# Side-chain changes in a nanobody against a Sphingomonadaceae DUF1902 protein

The target, a DUF1902 domain-containing protein: MAEWTVRADYDPDSKSWYVFDSDVPGLSTGADSLEELEAKLPGMIVELLALNEHLFDDNSRINGPHSFRLVAHHEAFRAIAA

The starting nanobody: QVQLVESGGGLVQAGGSLRLSCAASGRTSSVGAFGWFRQAQGKEREFVATIYVLSGRTYYTNSVKGRFTISRDDATNTVYLQMNSLKPEDTAIYYCAAADRDSDSGGLLERGYDYWGQGTQVTVSS

Structure prediction before any mutation:
């Protein structure tokens, strides 16, 4: 089973989560919540792998059943009054 | 809006090298990925290379792996494509493209890119 990693961060300006890194070639997307992002990823991953299979030397990773790991990153820095 | 301007194209003999540049300006802080595409005469535009802005991860089409290198200078918002060991089949108009980090894109497909440059011609003579 091929496992894919999707790394997301929060953009406070747009108030949404976006993918900033993935080993799924070309994956770039965002959503208003992590739940929405997780829900949209399976379809996008399958579509991208199918549409991009001609770009791989070895199709063994892209032909098998797939799974993905969504890793959410978020940091907040706030001052605490003394 | 992001504006992209390519440069560095030209005529080169087979086996030679060229370095393409793509200067990005405007609201570049929203860009999550840059890519290079190319279009040979009579063909559809095809993916060449992409780089993720934050991670630096890169992807290449198979025909250029080991010969082309995409890179980005964060200080100047400039993306490069170093093209080595050029072949006549590399002849094409080369386009720089950028994808917003918030939009859905398949960064290896042209429909996944939101902004495009005007293109620069690369001609490789045999």
């Amino acid at each position: 089973m091929a496992e894919w990693t999707v790394r997301a961060d929060y953009d406070p300006d747009s108030k949404s989560w976006y993918v900033f890194d993935s080993d799924v070639p070309g994956l770039s997307t965002g959503a208003d919540s992590l739940e929405e992002l997780e829900a949209k990823l399976p379809g996008m991953i399958v579509e991208l792998l199918a549409l991009n299979e001609h770009l791989f030397d070895d199709n063994s990773r892209i032909n098998g059943p797939h799974s993905f790991r969504l890793v959410a990153h978020h940091e907040a820095f706030r001052a605490i009054a003394a | 809006q992001v504006q992209l301007v390519e440069s560095g194209g030209g005529l080169v003999q087979a086996g030679g090298s060229l370095r393409l540049s793509c200067a990005a300006s405007g609201r570049t802080s929203s860009v999550g990925a840059f890519g290079w595409f190319r279009q040979a005469q009579g063909k559809e535009r095809e993916f060449v290379a992409t780089i993720y802005v934050l991670s630096g991860r890169t992807y290449y089409t198979n025909s250029v792996k080991g010969r082309f290198t995409i890179s980005r200078d964060d200080a100047t918002n400039t993306v490069y494509l170093q093209m080595n060991s050029l072949k006549p089949e590399d002849t094409a108009i080369y386009y720089c493209a950028a994808a917003d980090r918030d939009s859905d894109s398949g960064g290896l497909l042209e429909r996944g890119y939101d902004y495009w440059g005007q293109g620069t011609q690369v001609t490789v003579s045999s």

The site combined strand residues (Asp9, Asp11, Tyr18, Phe20, Asp21, Ser22), a loop from Asp23 to Gly30, and a helical face from Lys40 to Leu55. At the start, the nanobody's CDR2 lay against Tyr18, Phe20, Asp21 and the early part of the loop. CDR3 stretched from Asp11 across the loop to the helical face. Residues are numbered sequentially along each chain, without an antibody numbering scheme.

All structures and binding effects here were computed, not measured. Each variant was built on and compared with the template, meaning the best design up to that point.

## CDR2 and the target's strands

The first variant combined Y52R in CDR2 with D102S in CDR3, and it came out ahead in the prediction. The binder's Tyr52 had rested against target Asp21 and hydrogen-bonded to the Leu27 backbone. Arginine kept both interactions, adding a salt bridge to Asp21 and a hydrogen bond to the Val24 backbone. Binder Asp102 had hydrogen-bonded to target Ser14 but sat near the like charge of Asp11, whereas serine made no stable contact. Binder Asp104 also lost touch with target Met44. Either change could have improved the charge match with this acidic surface, and both entered the template.

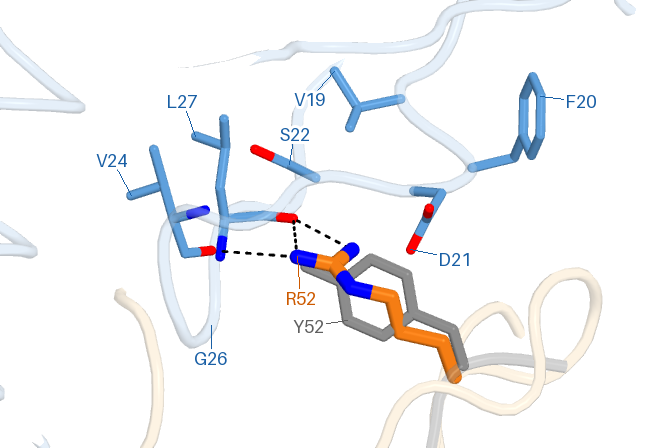
Y52R beside target Asp21, Val24 and Leu27, with the old side chain gray, the new one orange and target residues blue. In every panel, a dashed line is a polar contact in that particular model; some don't hold up in repeat predictions, and the text doesn't count them.

L54R, also in CDR2, was predicted to strengthen binding. Leucine had made nonpolar contact with target Tyr18 and Phe20. Arginine still lay against Phe20, while its charged tip formed a salt bridge with Asp9 and a hydrogen bond with Tyr18. A long side chain with a positive end probably suited this mix of aromatic rings and acid. The change was carried forward.

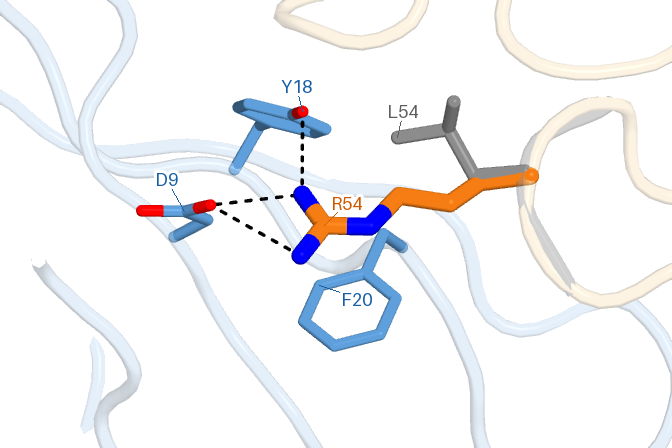
L54R with target Asp9, Tyr18 and Phe20.

The reversion R52Y, made alone, was computed to be unfavorable. Tyrosine hydrogen-bonded to the target backbone at Gly26 and Leu27, but gave up the contact and salt bridge with Asp21 and the bond to Val24. In this setting it apparently did not replace what arginine supplied, so Arg52 stayed.

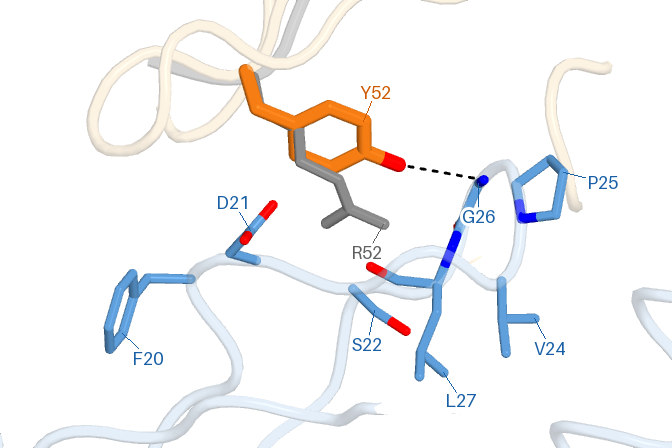
R52Y near target Asp21, Val24, Gly26 and Leu27.

T58A left the prediction essentially unchanged. Neither threonine nor alanine at this CDR2 position made a lasting contact with the target, and the template kept Thr58.

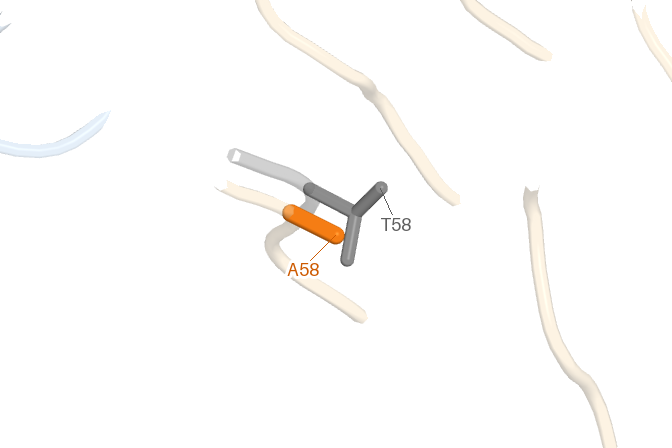
T58A, with no target residue near enough to be drawn.

## CDR3 and CDR2 around the target's central loop

Pairing R101Y with L108F in CDR3 had a negative predicted effect. Binder Arg101 had formed a salt bridge with target Asp11 and leaned on Tyr18, and tyrosine retained only the Tyr18 contact. Phe108 met the same target residues as leucine had: Pro25, Gly26, Asn52 and Leu55. The lost charge was a plausible cause, although the bulkier ring at 108 could also have contributed.

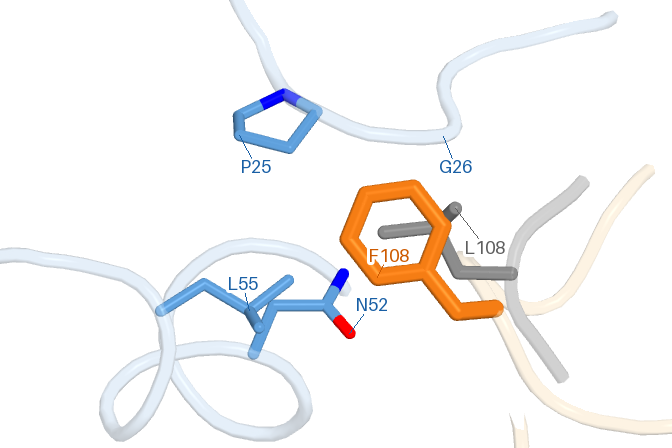
L108F among target Pro25, Gly26, Asn52 and Leu55.

A variant carrying R52Y and R54E came out behind in the prediction. Tyr52 held only its hydrogen bond to the target's Leu27 backbone. Glu54 still touched Phe20 and hydrogen-bonded to Tyr18, but placed a negative charge beside Asp9, where the salt bridge had been. Repulsion seemed likely, but R52Y had already been unfavorable alone, so the glutamate's share was unclear.

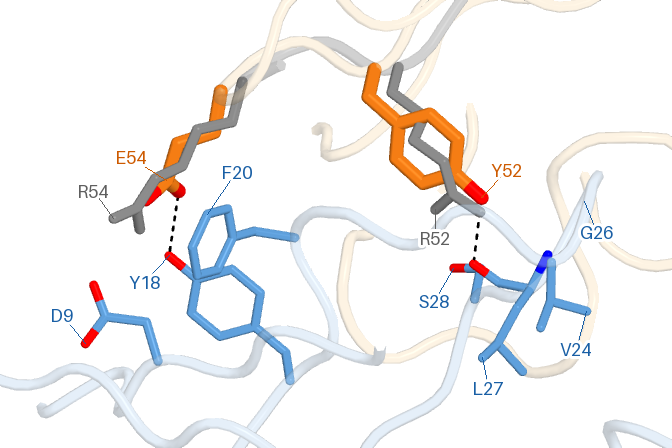
R52Y and R54E with target Asp9, Tyr18, Phe20 and Leu27.

S105G in CDR3 was predicted to be harmless, though no improvement. In this template Ser105 held target Ser28 through a hydrogen bond between the two backbones, and glycine did the same. The serine side chain appeared dispensable, and the template stayed as it was.

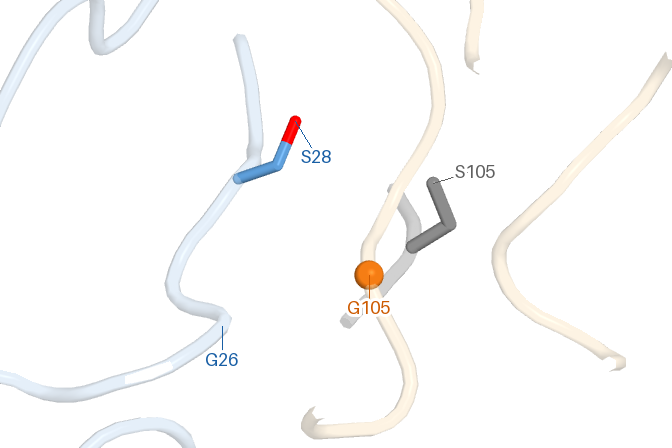
S105G next to target Gly26 and Ser28.

The CDR3 changes R101K and S103A were together computed to be favorable. Lysine kept the contact with target Tyr18 but lost arginine's salt bridge to Asp11. Ser103 had only grazed target Ser28 and Thr29, while Ala103 hydrogen-bonded to Ser28 through its backbone. Elsewhere, binder Arg52 lost its bond to Val24, and binder Arg54 its bond to Tyr18. The contacts did not readily explain the gain, though it suggested that the Asp11 salt bridge was not essential. Both changes joined the template.

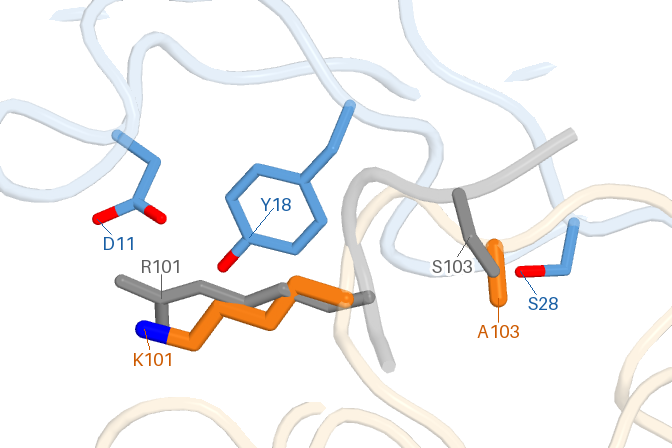
R101K and S103A with target Asp11, Tyr18 and Ser28.

Next came A33L in CDR1 together with R52Y and S105G, a combination predicted to strengthen binding. Ala33 had made no stable contact, and leucine just brushed target Gly26 and Ser28. Tyr52 gave up the salt bridge but kept the Leu27 backbone bond, and this time its ring nestled against Phe20, Asp21 and Leu27. Gly105 preserved the backbone bond to Ser28.

Since R52Y had been unfavorable earlier, its value seemed to depend on its surroundings. Leu33 may have helped seat the ring, but no variant tested that separately. All three changes were carried forward.

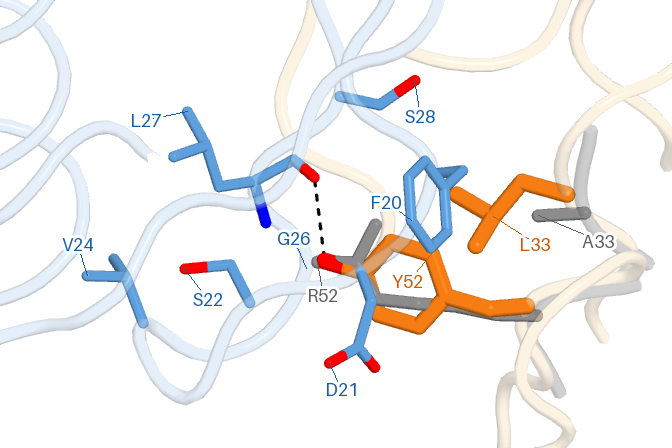
R52Y and A33L near target Phe20, Asp21, Gly26, Leu27 and Ser28.

V53A in CDR2 made no clear difference to the prediction. Neither residue engaged the target consistently, and although binder Leu109 lost its contact with target Leu51, no clear penalty followed. Val53 was retained.

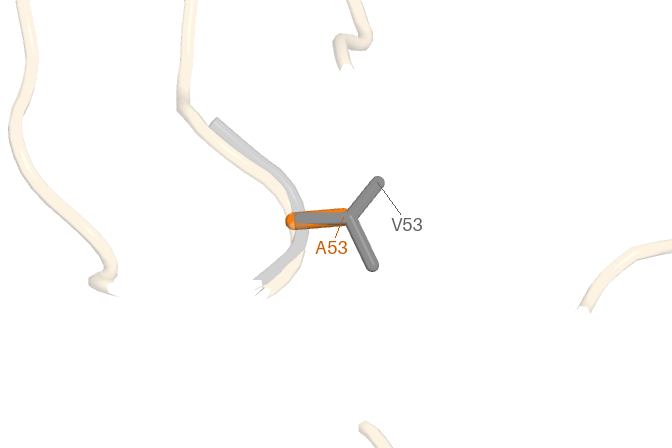
V53A, with no target residue within drawing range.

## The acidic and aromatic patch from Asp9 to Asp23

K101L with G105A was predicted to be harmful. In this template, binder Lys101 lay against target Asp11 as well as Tyr18, while leucine reached only Tyr18. Ala105 kept the backbone bond to target Ser28 and added contact with it, and binder Arg54 regained its hydrogen bond to Tyr18. Those additions did not compensate. Removing a positive charge near Asp11 may have been costly, or the methyl group may have constrained CDR3.

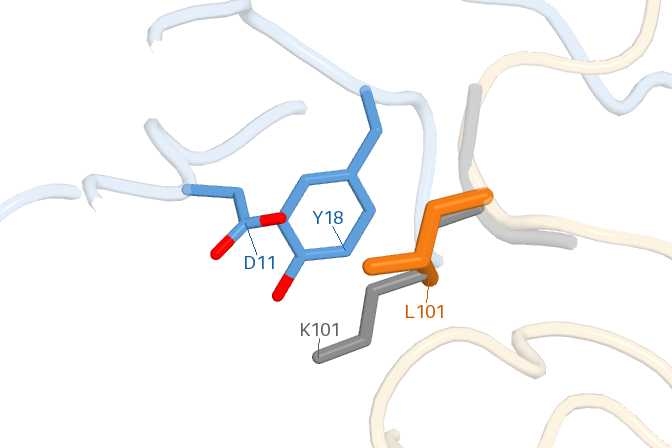
K101L beside target Asp11 and Tyr18.

The variant with R54F, S102H and G105A also fell behind in the prediction. Phe54 sat against target Tyr18 and Phe20 but could not form the Asp9 salt bridge. Where Ser102 had made only glancing contacts, histidine hydrogen-bonded to target Asp11, Ser14 and Ser16. Ala105 maintained the backbone bond to Ser28. Losing Arg54 was a reasonable suspect given the earlier L54R result, but the three effects could not be separated.

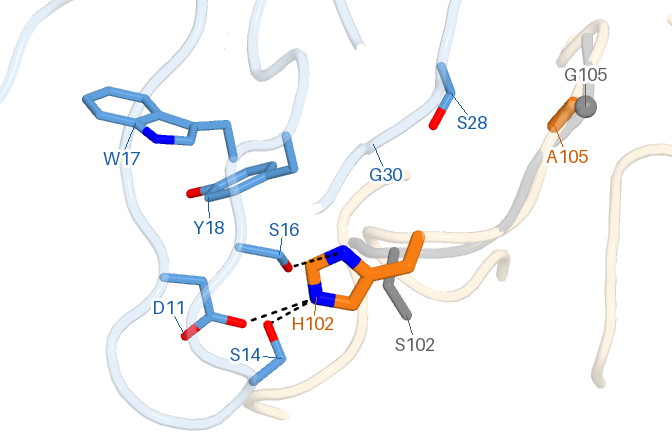
S102H and G105A with target Asp11, Ser14, Ser16 and Ser28.

R57N in CDR2 plus D104L in CDR3 was predicted to weaken binding. Arg57 had run along target Asp21, Ser22 and Asp23, with a salt bridge to Asp21 and a hydrogen bond to the Ser22 backbone. The shorter asparagine only hydrogen-bonded to Asp21. Asp104 had bonded to target Thr29 and paired with Lys40, whereas leucine merely skimmed Ser28 and Thr29. Binder Tyr52 picked up contact with Gly26, but removing charge partners in both loops probably mattered more.

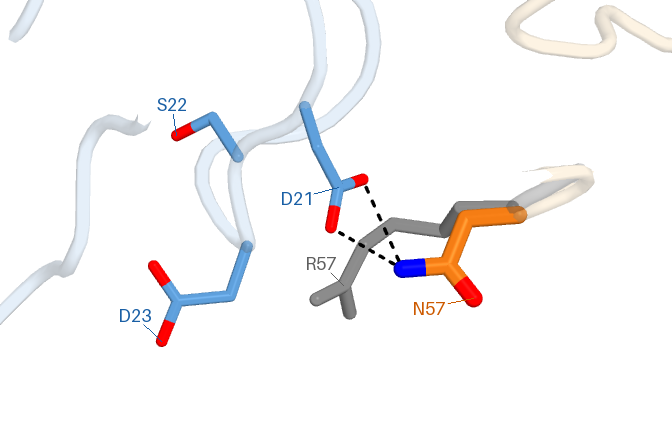
R57N alongside target Asp21, Ser22 and Asp23.

For R54Q with Y59K, both in CDR2, the predicted effect was negative. Gln54 stayed against target Phe20 and hydrogen-bonded to Asp9 and Tyr18, but without a charge. Tyr59 had rested on target Pro25 and bonded to the backbone of Ser22 and Asp23. Lysine kept Pro25 but bonded to the Leu55 backbone instead. Binder Phe47 also gained contact with target Leu55, and binder Ala103 a backbone bond to Ser28. These seemingly did not replace the salt bridge and the tyrosine's hold on the loop.

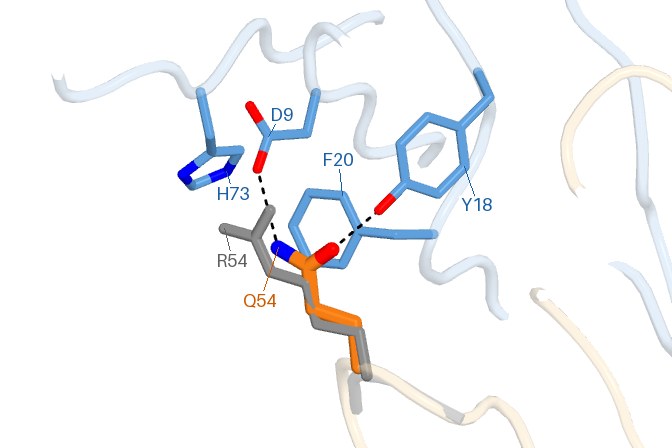
R54Q with target Asp9, Tyr18, Phe20 and His73.

## The loop around Pro25 and Ser28, and its flanks

A99I in CDR3 was predicted to be helpful. Alanine had no lasting target contact and isoleucine only just reached Ser28, while binder Tyr52 gained contact with target Gly26. So little direct contact hardly explained the result. The larger branched side chain may have filled space and steadied the binder's loops. Ile99 became part of the template.

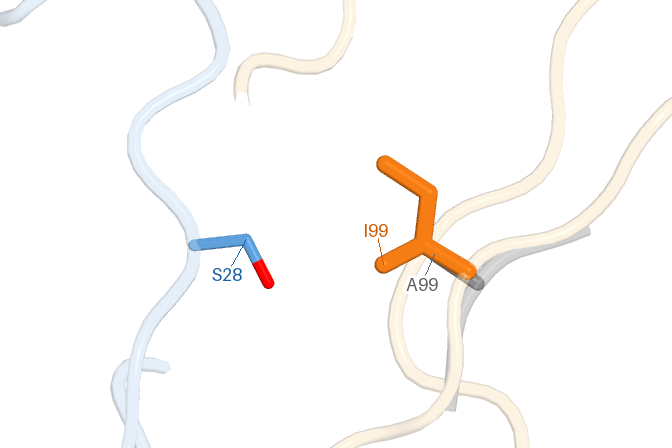
A99I near target Ser28.

R57L and Y59R were jointly computed to be unfavorable. Leu57 touched target Asp21 but lost the salt bridge and the interactions with Ser22 and Asp23. Arg59 kept Pro25 and the Asp23 backbone bond, but not the bond to Ser22. Binder Ile99 settled against Ser28, while binder Tyr52 lost Gly26. Moving the positive charge from 57 to 59 did not restore the pairing with Asp21, which suggested that its placement mattered.

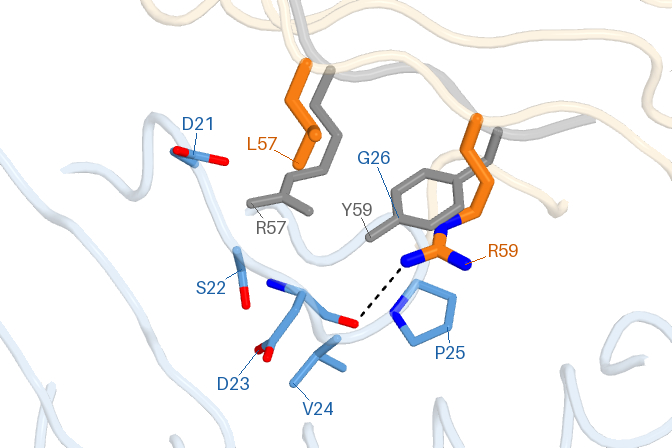
Y59R and R57L along target Asp21, Ser22, Asp23 and Pro25.

Y52W alone came out far behind in the prediction. Tryptophan touched target Val19 and Leu27 in addition to the Phe20, Asp21 and Gly26 that tyrosine had contacted, but it lost the hydrogen bond to the Leu27 backbone. Both tyrosine and arginine had supplied that bond. Its loss, perhaps with crowding by the larger ring, was the likely reason.

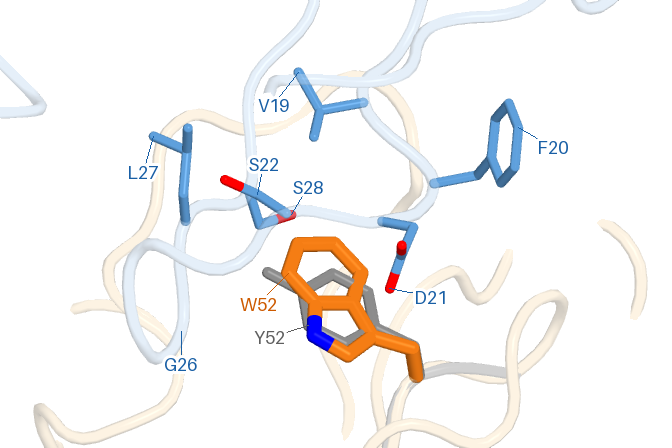
Y52W among target Val19, Phe20, Asp21, Gly26 and Leu27.

K101F with L109F in CDR3 was predicted to weaken binding greatly. Phe101 contacted target Asp11 and Tyr18, where lysine in this template touched only Tyr18. Phe109 kept leucine's contact with target Leu51 and added Asn52, and binder Arg54 again hydrogen-bonded to Tyr18. The contacts alone did not account for the large drop. A nonpolar ring against Asp11 or excess bulk at the helix could have been responsible.

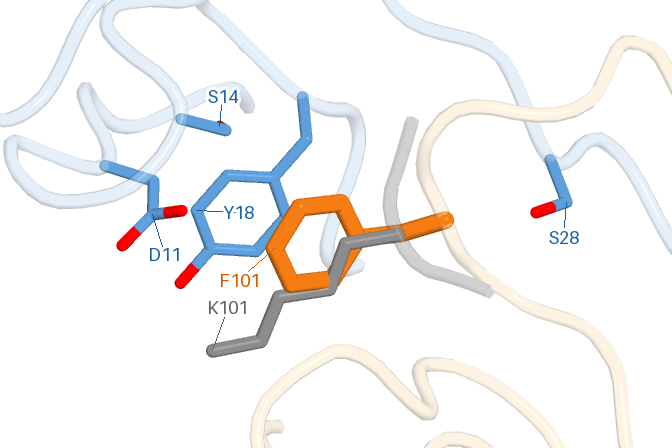
K101F with target Asp11, Ser14, Tyr18 and Ser28.

## What this target wants from a binder

The best design was the template established by A99I: QVQLVESGGGLVQAGGSLRLSCAASGRTSSVGLFGWFRQAQGKEREFVATIYVRSGRTYYTNSVKGRFTISRDDATNTVYLQMNSLKPEDTAIYYCAAIDKSADGGGLLERGYDYWGQGTQVTVSS

It differed from the start by A33L, L54R, A99I, R101K, D102S, S103A and S105G, with position 52 back at tyrosine. It came out far ahead of the starting nanobody in the prediction, and its interface was modelled with confidence.

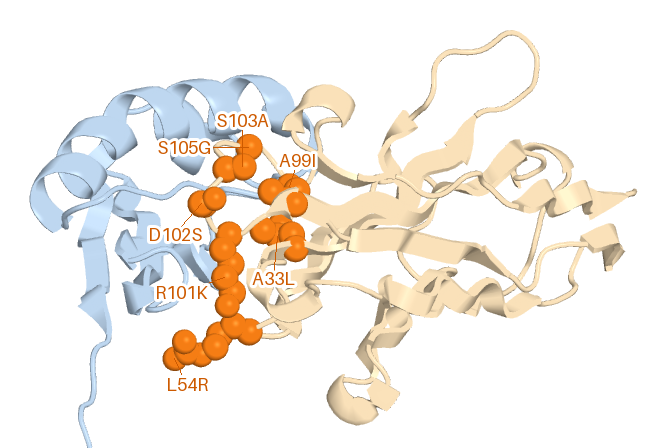
The whole final complex, with the target pale blue, the binder pale orange and side chains that differ from the start as orange spheres.

The predictions favored positive side chains facing the target's acidic strands. Binder Arg54 paired with Asp9 while lying on Phe20, and Arg57 paired with Asp21, which Ser55 also hydrogen-bonded. Lys101 sat against Tyr18 near Asp11. Every variant that removed the positive charge at 54, 57 or 101 fell behind, although each also carried other changes.

At the target's central loop, the predictions favored hydrogen bonds to the backbone. Position 52 appeared to need a side chain that could bond to Leu27, with tyrosine or arginine preferred according to context. Binder Tyr59 held Ser22 and Asp23 while resting on Pro25, and Gly105 and Gly107 paired their backbones with Ser28 and Gly26. Isoleucine was favored over alanine at 99, at the edge of this contact.

On the helical face, the best design kept the binder's original residues. Asp104 paired with target Lys40 and Arg111 with Glu47, while Leu108 covered Pro25, Asn52 and Leu55, and Leu109 met Leu51. None of these was varied alone, so their individual importance remained uncertain.

The predictions argued most directly against tryptophan at 52. More tentatively, they disfavored acids facing Asp9 or Asp11 and aromatic replacements at 101, 108 and 109. Alanine at 53 or 58 made little difference, and touching more of the target was no guarantee of better predicted binding.